Researcher: The target is a cytidine deaminase from Bacteroidota: MQWNIPISKHLQHGELNLEDKALVDRAIADLPNAYAPYSNFRVSAAIRLDNGSILSGCNQENSSFPVGICAERVVLSAVHASHPGARVLSMAIVCNDGKEGPHEPTAPCGMCRQALSDQVSRQSTGMRLILSTINGPTWVLDEATDLLPFRFDFQQ

The starting nanobody is: QVQLVESGGGLVQAGGSLRLSCTASGYDFLRLTMAWYRQAPGKERELVAAIASSGQANYADSVKGRFTISRDNTKNTVSLQMDSLKPEDTAVYYCNAHPPILLSADGDEFWGQGTQVTVSS

Predicted structure:
């Protein structure tokens, strides 16, 4: 039995359903709040909670790179503090590297894939993941944990 | 209660210019991320431009190089300078604001009532 990862590809986020498009638009609108003076690689993440609320946050670089925090972890940490027990139903991630030319979505790094997988485990329900650009292609995964098929996990 | 009031819309010939303005009240403006959205007849609302309190800005590709978003933190205003206007820019333009993530009450955002921009060919 092969493991198949369904991915929906769209030419632009305007082709998404209304809720997903609004989430991507929120991530794009928040993107100017990214702090990326060293890499110029700005990332925004917007999440939809089970109560319908949308929250967004951006990466915060540090001159000591390990101190930096990715956009995904900014929003997940904030939701644990401000909305304890809430379930994250979907996340949109938008990247902008400041360069001209055609862009494709960038997937989360390995650390952020682990964070997404832990969130799904913690909430006991799946999370839809939307990887987008400002005006170009958008990739949709029905389940964020598909980015990390064999995650690290403690046996309890 | 946060209020956003837009002005500056109107009718303009293709190739012309307009400047939209939005004044915010009822919230600490320096904490707000400001944006302009537009909705053409029969289409979904779309993001046009956004600007952080720092002055950093982001643009939709369809308007990049033609539109400029700016803010005046002393007057609590955000503006959209629209140059080289095309008939495709015809829409209702909405001012939008959202607070920082830890100051958001369950995903709050704020909308103006909109201002009509019509670009004739």
């Amino acid at each position: 039995m092969q493991w198949n990862i369904p991915i929906s590809k769209h030419l632009q986020h305007g082709e998404l359903n209304l809720e997903d498009k609004a989430l991507v638009d929120r991530a794009i609108a928040d993107l100017p709040n990214a702090y990326a003076p060293y890499s110029n690689f700005r990332v925004s993440a917007a999440i939809r909670l089970d109560n319908g609320s949308i929250l967004s946050g951006c990466n915060q670089e540090n001159s000591s790179f390990p101190v930096g925090i990715c956009a995904e972890r900014v929003v997940l940490s904030a939701v644990h503090a401000s909305h304890p027990g809430a379930r994250v139903l979907s996340m949109a991630i938008v990247c902008n590297d400041g360069k001209e030319g055609p862009h494709e979505p960038t997937a989360p790094c390995g650390m952020c894939r682990q964070a997404l997988s832990d969130q799904v485990s913690r909430q006991s329900t799946g999370m839809r993941l939307i990887l987008s650009t400002i005006n170009g292609p958008t990739w949709v995964l029905d389940e964020a944990t598909d980015l990390l098929p064999f995650r690290f996990d403690f046996q309890q | 209660q946060v209020q956003l009031v837009e002005s500056g819309g109107g009718l303009v010939q293709a190739g012309g210019s307009l400047r939209l303005s939005c004044t915010a009240s009822g919230y600490d403006f320096l904490r707000l991320t400001m944006a302009w959205y537009r909705q053409a007849p029969g289409k979904e609302r779309e993001l046009v431009a956004a600007i952080a309190s720092s002055g950093q800005a982001n643009y939709a590709d369809s308007v990049k190089g033609r539109f400029t978003i700016s803010r005046d933190n002393t007057k609590n205003t955000v503006s959209l300078q629209m140059d080289s206007l095309k008939p495709e820019d015809t829409a209702v333009y909405y001012c939008n604001a959202h607070p920082p993530i830890l100051l958001s009450a369950d995903g709050d955002e704020f909308w103006g009532q909109g201002t009509q921009v019509t670009v004739s060919s």

Where do they meet?

Modeller: The binder's framework and CDR2 cover a largely helical stretch of the target, Leu18 to Asn33. CDR3 also reaches the target's strand residues Leu55 and Ser56 and helical Ala78. Numbering is sequential along each chain. Every structure and outcome here is computed, with no experimental confirmation. Each candidate carries binder mutations and is compared with the template, the best design so far.

Researcher: Do Ala52 to Met, Leu102 to Phe and Ser104 to Phe make the binder stickier?

Modeller: No, it is predicted to be far less sticky, with no reliable pose. Ala52 lies against target Pro32 and Leu102 against target Ala78, while Ser104 grazes target Leu55. All three grow, so crowding is plausible.

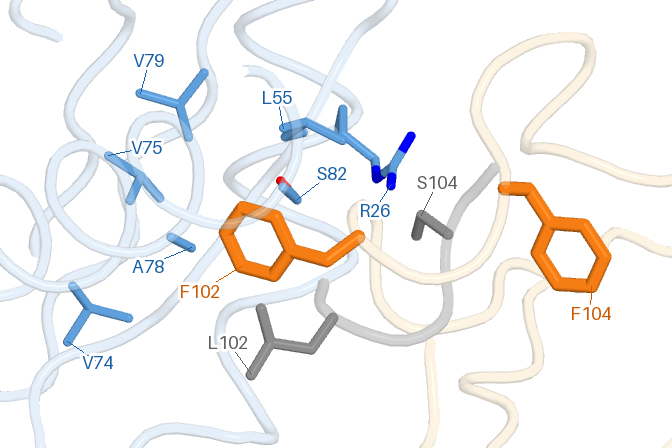
Leu102 to Phe and Ser104 to Phe, overlaid on the template's pose near target Leu55 and Ala78, with old side chains gray, new ones orange and target residues blue. These views use one predicted model apiece and draw its polar contacts as dashes; the description keeps to bonds found in a majority of the models.

Researcher: How would you classify Thr33 to Arg, Asn58 to Tyr and Asp106 to Glu?

Modeller: Strongly detrimental to predicted affinity. In the template, Thr33 hydrogen-bonds to target Asn33, Asn58 to the backbone of target Ile28, and Asp106 has no steady partner. The candidate has no dependable pose, and no one mutation can be blamed.

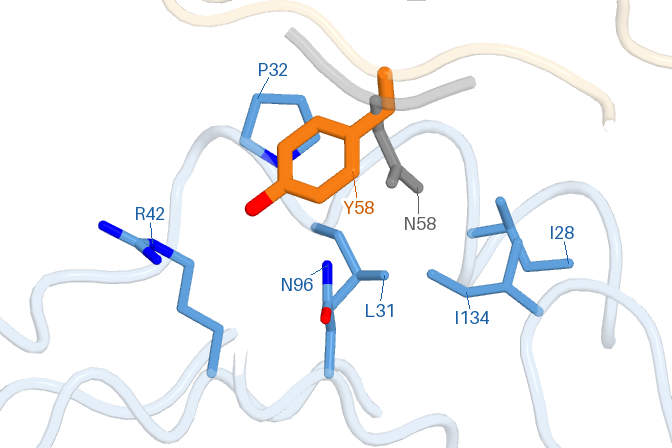
Asn58 to Tyr near target Ile28, Pro32 and Ile134.

Researcher: Should I expect Leu102 to Ile, Ser104 to Asn and Gly107 to Ser to boost binding?

Modeller: No, expect a steep decline and an uncertain pose. Of these CDR3 residues, only Leu102 has a firm contact, with target Ala78. Added branching and the loss of a flexible glycine might reshape the loop.

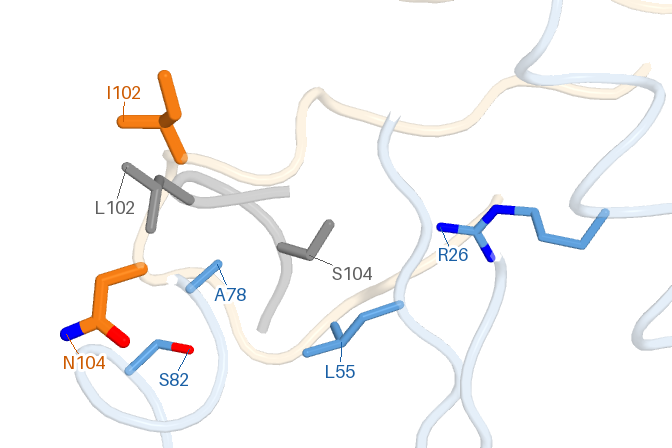
Leu102 to Ile and Ser104 to Asn, overlaid on the template's pose near target Leu55 and Ala78.

Researcher: Does Ile101 to Pro make it stickier?

Modeller: No, far less sticky in the prediction. Ile101 nestles against target Leu55, Ser56, Val75 and Ala78. Proline is shorter and constrains the backbone, which this version of CDR3 may not accommodate; no convincing pose emerges.

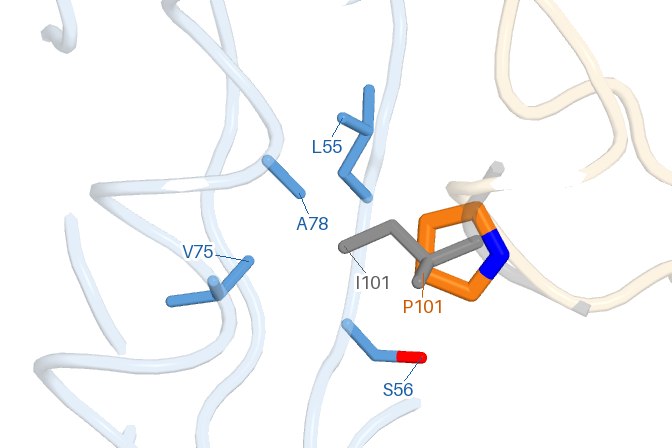
Ile101 to Pro near target Leu55, Ser56, Val75 and Ala78.

Researcher: Are Ala50 to Val, Asn58 to Ile and Ser104 to Thr enhancing, neutral or detrimental?

Modeller: Detrimental, as modelled. Val50 adds target Pro32 to its Ala29 contact, Ile58 gives up the bond to target Ile28 while touching Leu31 and Pro32, and Thr104 finds no steady partner. The binder shifts, gaining bonds elsewhere but losing those to target Asn33 and Lys21.

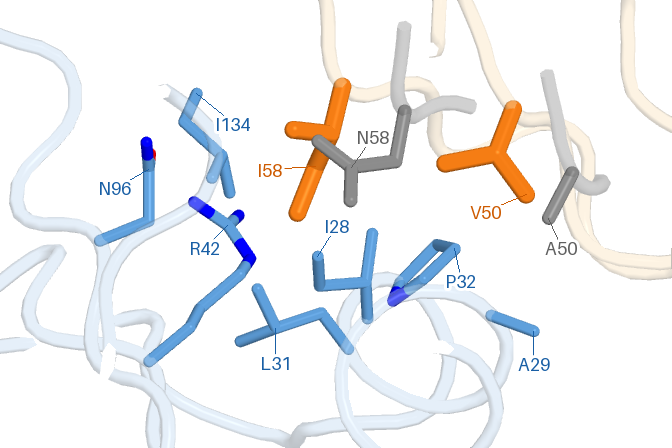
Ala50 to Val and Asn58 to Ile near target Ile28, Ala29 and Pro32.

Researcher: Should Gln56 to Trp boost binding?

Modeller: No, a large decline is likely. Gln56 in CDR2 rests on target Pro32, whereas tryptophan lies against target Arg42. The bulky ring apparently cannot take over the original contact.

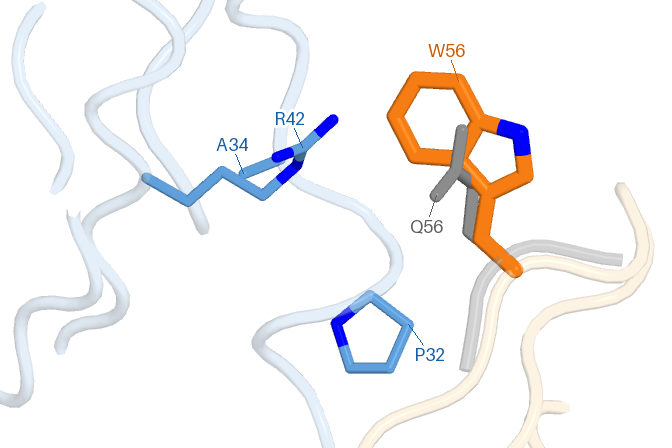
Gln56 to Trp near target Pro32 and Arg42.

Researcher: Do His98 to Phe, Ile101 to Pro and Ala105 to Pro make it stickier?

Modeller: Yes, stickier by prediction, and this becomes the template. Phe98 covers target Arg26, Ala29 and Asp30 as histidine did, without the hydrogen bond to Asp30. Pro101 keeps target Leu55 and Ala78, and the previously unengaged position 105 gains a backbone bond to target His83. Pro101 was harmful alone, so its context matters. The prolines may stiffen CDR3 usefully, but the credit belongs to the trio.

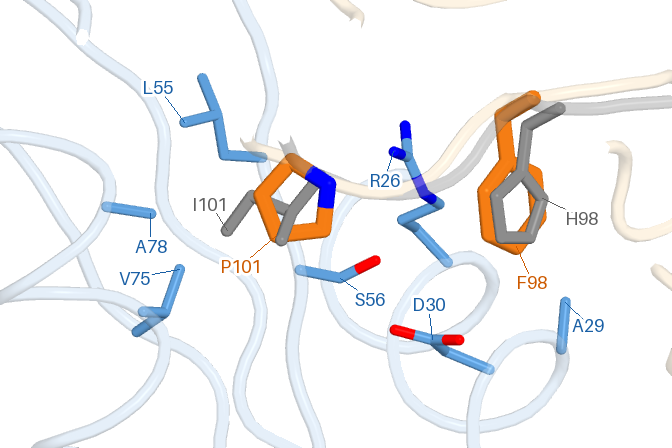
His98 to Phe and Ile101 to Pro near target Arg26, Ala29, Asp30, Leu55 and Ala78.

Researcher: How would you classify Phe98 to Leu?

Modeller: Strongly detrimental in the model, leaving no trustworthy pose. Leucine is hydrophobic too, so the patch at target Arg26, Ala29 and Asp30 may need a flat ring.

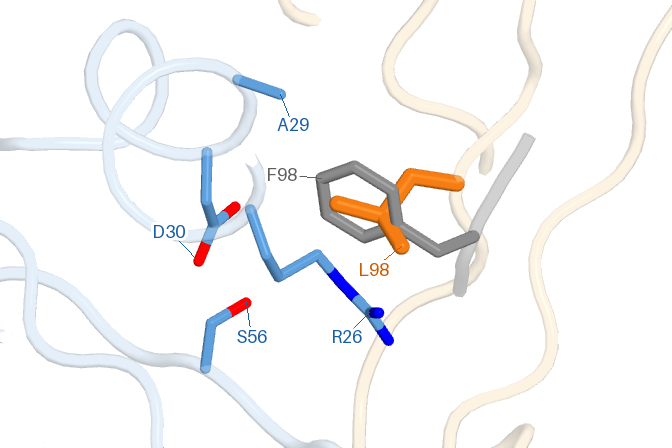
Phe98 to Leu near target Arg26, Ala29 and Asp30.

Researcher: Should I expect a boost from Ala50 to Leu, Ala52 to Phe and Pro99 to Asp?

Modeller: No, expect a sharp drop, with the pose unresolved. The alanines sit against target Ala29 and Pro32, perhaps with little room to spare. Pro99 only brushes target Arg26, but may shape CDR3.

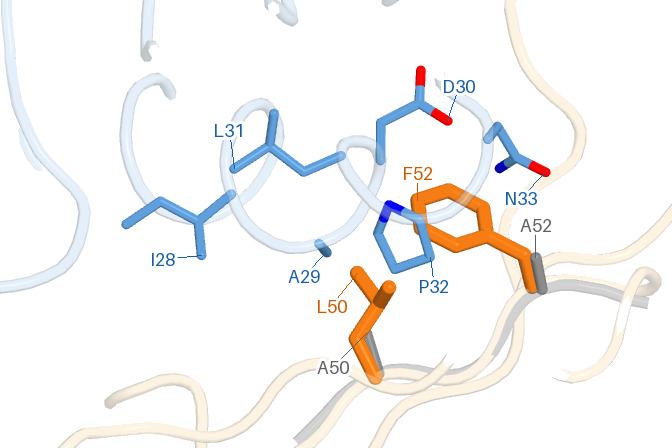
Ala50 to Leu and Ala52 to Phe, overlaid on the template's pose near target Ala29 and Pro32.

Researcher: Do Asn58 to Thr, Phe98 to Ile and Ser104 to Arg make it stickier?

Modeller: No, predicted binding is far weaker, and the placement is uncertain. The ring at 98 goes, as does the amide bonded to target Ile28, while a long, charged side chain replaces a serine that skims target His83. Any could contribute.

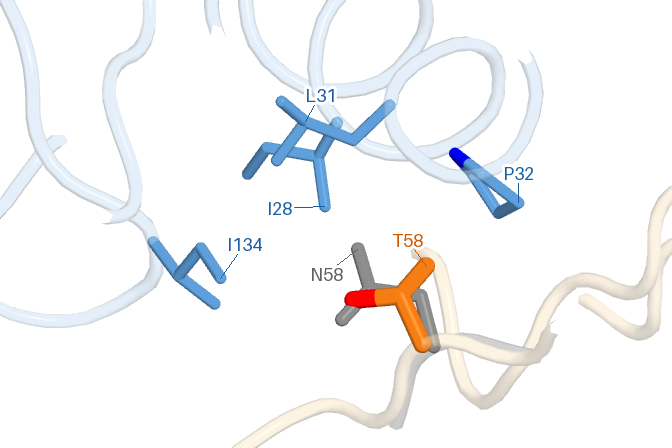
Asn58 to Thr near target Ile28 and Pro32.

Researcher: Is Asp106 to Asn enhancing, neutral or detrimental?

Modeller: Neutral, by prediction, so the template stays. A glancing contact with target Ser53 becomes a backbone hydrogen bond, while Pro101 loses target Leu55. These may offset each other, and the charge at 106 seems dispensable.

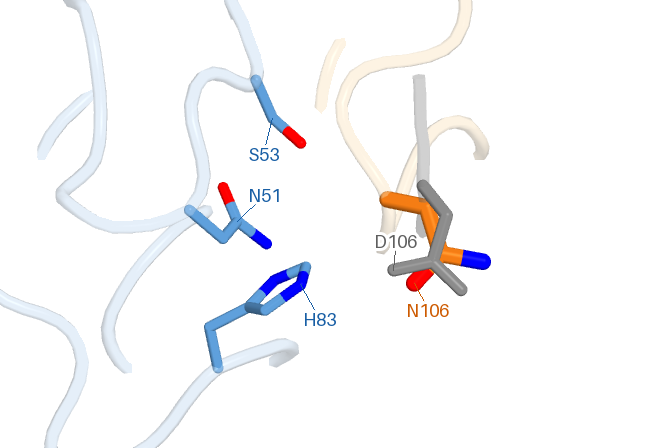
Asp106 to Asn near target Ser53 and His83.

Researcher: Should Asn58 to Leu, Phe98 to Ser and Pro101 to Trp boost binding?

Modeller: No, expect a large decline. Leu58 trades its bond to target Ile28 for wider packing, and Trp101 adds target Ser56 and Ser82, but Ser98 scarcely reaches target Ala29. The binder shifts, and despite new bonds elsewhere, framework Tyr37 and Leu47 lose contacts with the target helix. The gains apparently cannot compensate.

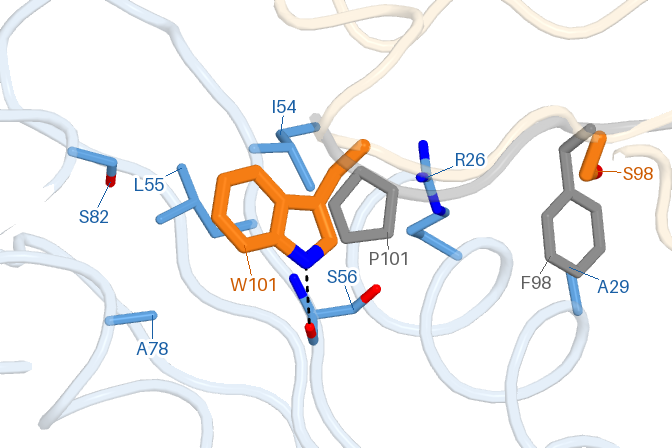
Phe98 to Ser and Pro101 to Trp, with the template overlaid on the new pose, near target Ala29, Ser56 and Ala78.

Researcher: Do Phe98 to His, Leu102 to Thr and Asp106 to Leu make it stickier?

Modeller: No, much less sticky as computed, with no settled pose. Histidine made contact in the starting loop, but here it comes with a shorter, more polar residue facing target Ala78 and a hydrophobic one near target Ser53. Their effects cannot be separated.

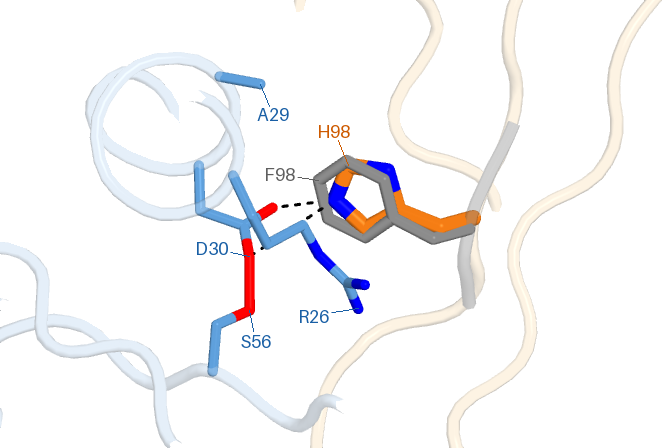
Phe98 to His near target Arg26, Ala29 and Asp30.

Researcher: How would you classify Asn58 to Tyr?

Modeller: Enhancing, in the prediction, and it joins the template. The bond to target Ile28's backbone goes, but the ring lies against target Ile28, Pro32 and Ile134. Covering this hydrophobic patch seems worth more. The earlier candidate with Tyr58 had other mutations and a different CDR3, which may have masked the benefit.

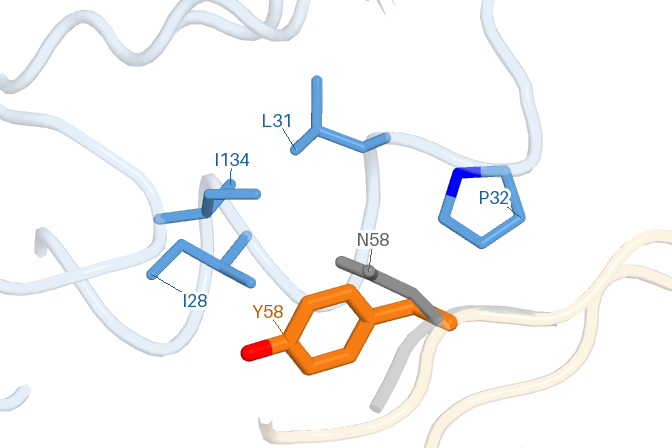
Asn58 to Tyr near target Ile28, Pro32 and Ile134.

Researcher: Should I expect Phe98 to Ile to boost binding?

Modeller: No, a steep decline is likely. Isoleucine keeps target Arg26 but loses Ala29 and Asp30, suggesting that a branched chain cannot span what the ring does.

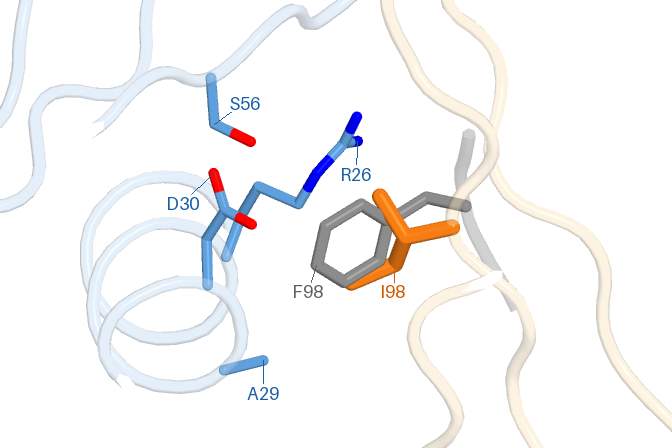
Phe98 to Ile near target Arg26, Ala29 and Asp30.

Researcher: Do Thr33 to Asn, Ala52 to Thr and Asp108 to Gln make it stickier?

Modeller: No, the model has it far less sticky and cannot place it reliably. Thr33 bonds to target Asn33, Ala52 meets target Pro32, and Asp108 in this template bonds to target Arg26 and Ile54. Several anchors change at once.

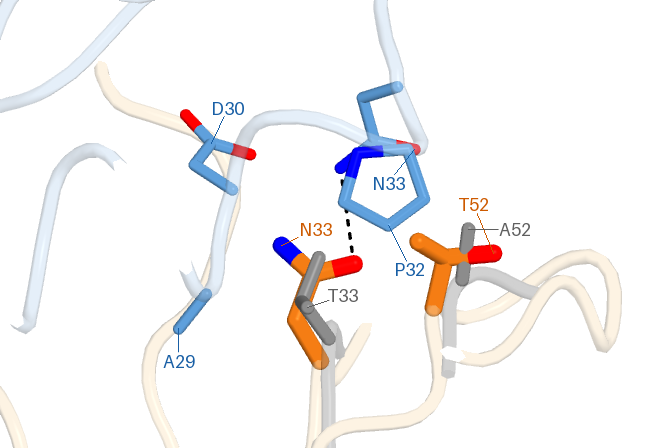
Thr33 to Asn and Ala52 to Thr near target Pro32 and Asn33.

Researcher: Is Phe98 to Pro enhancing, neutral or detrimental?

Modeller: Strongly detrimental to predicted binding, with no credible pose. Proline's small ring probably cannot cover target Arg26, Ala29 and Asp30, and it may distort CDR3.

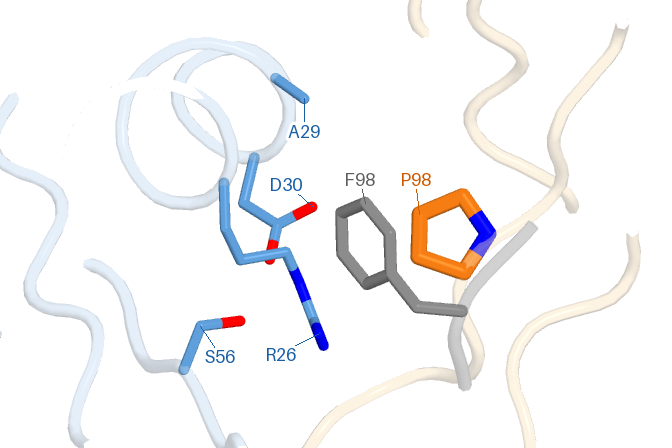
Phe98 to Pro near target Arg26, Ala29 and Asp30.

Researcher: Should Tyr58 to Phe, Phe98 to Asp and Pro101 to Asn boost binding?

Modeller: No, expect a large decline and no dependable pose. Asp98 would put negative charge near target Asp30, and Asn101 a polar group against target Leu55 and Ala78. Whether Tyr58 needs its hydroxyl remains open.

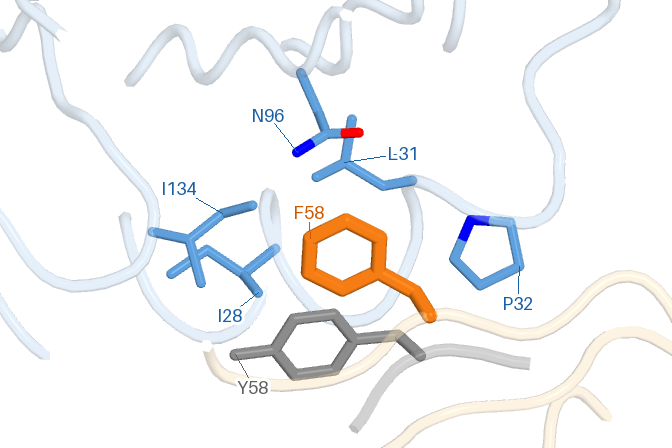
Tyr58 to Phe near target Ile28, Pro32 and Ile134.

Researcher: Which design is best overall?

Modeller: The one carrying Asn58 to Tyr, His98 to Phe, Ile101 to Pro and Ala105 to Pro. Its modelled interface is confident, and its predicted binding is far better than the start's: QVQLVESGGGLVQAGGSLRLSCTASGYDFLRLTMAWYRQAPGKERELVAAIASSGQAYYADSVKGRFTISRDNTKNTVSLQMDSLKPEDTAVYYCNAFPPPLLSPDGDEFWGQGTQVTVSS

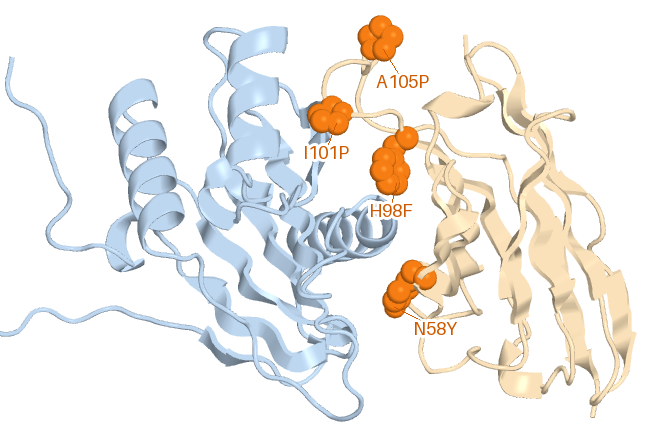
The final complex, target pale blue and binder pale orange, with side chains that differ from the start as orange spheres.

Researcher: What does this target want from a binder?

Modeller: The predictions favor two aromatic side chains: Phe98 across target Arg26, Ala29 and Asp30, and Tyr58 against target Ile28, Pro32 and Ile134. In CDR3 they favor nonpolar Pro101 and Leu102 at target Ala78, with Pro101 helpful only as part of the change that brings Phe98 and Pro105. Binder Asp108 bonds to target Ile54, and Glu109 forms a salt bridge with target Arg26. Binder Thr33 supplies a hydrogen bond, and framework Tyr37, Glu44, Arg45 and Leu47 hold the target helix.

They disfavor leucine, isoleucine or proline at binder position 98, and tryptophan at 56. Keeping Ala50 and Ala52 small also looks safer, though that evidence comes only from combined mutations.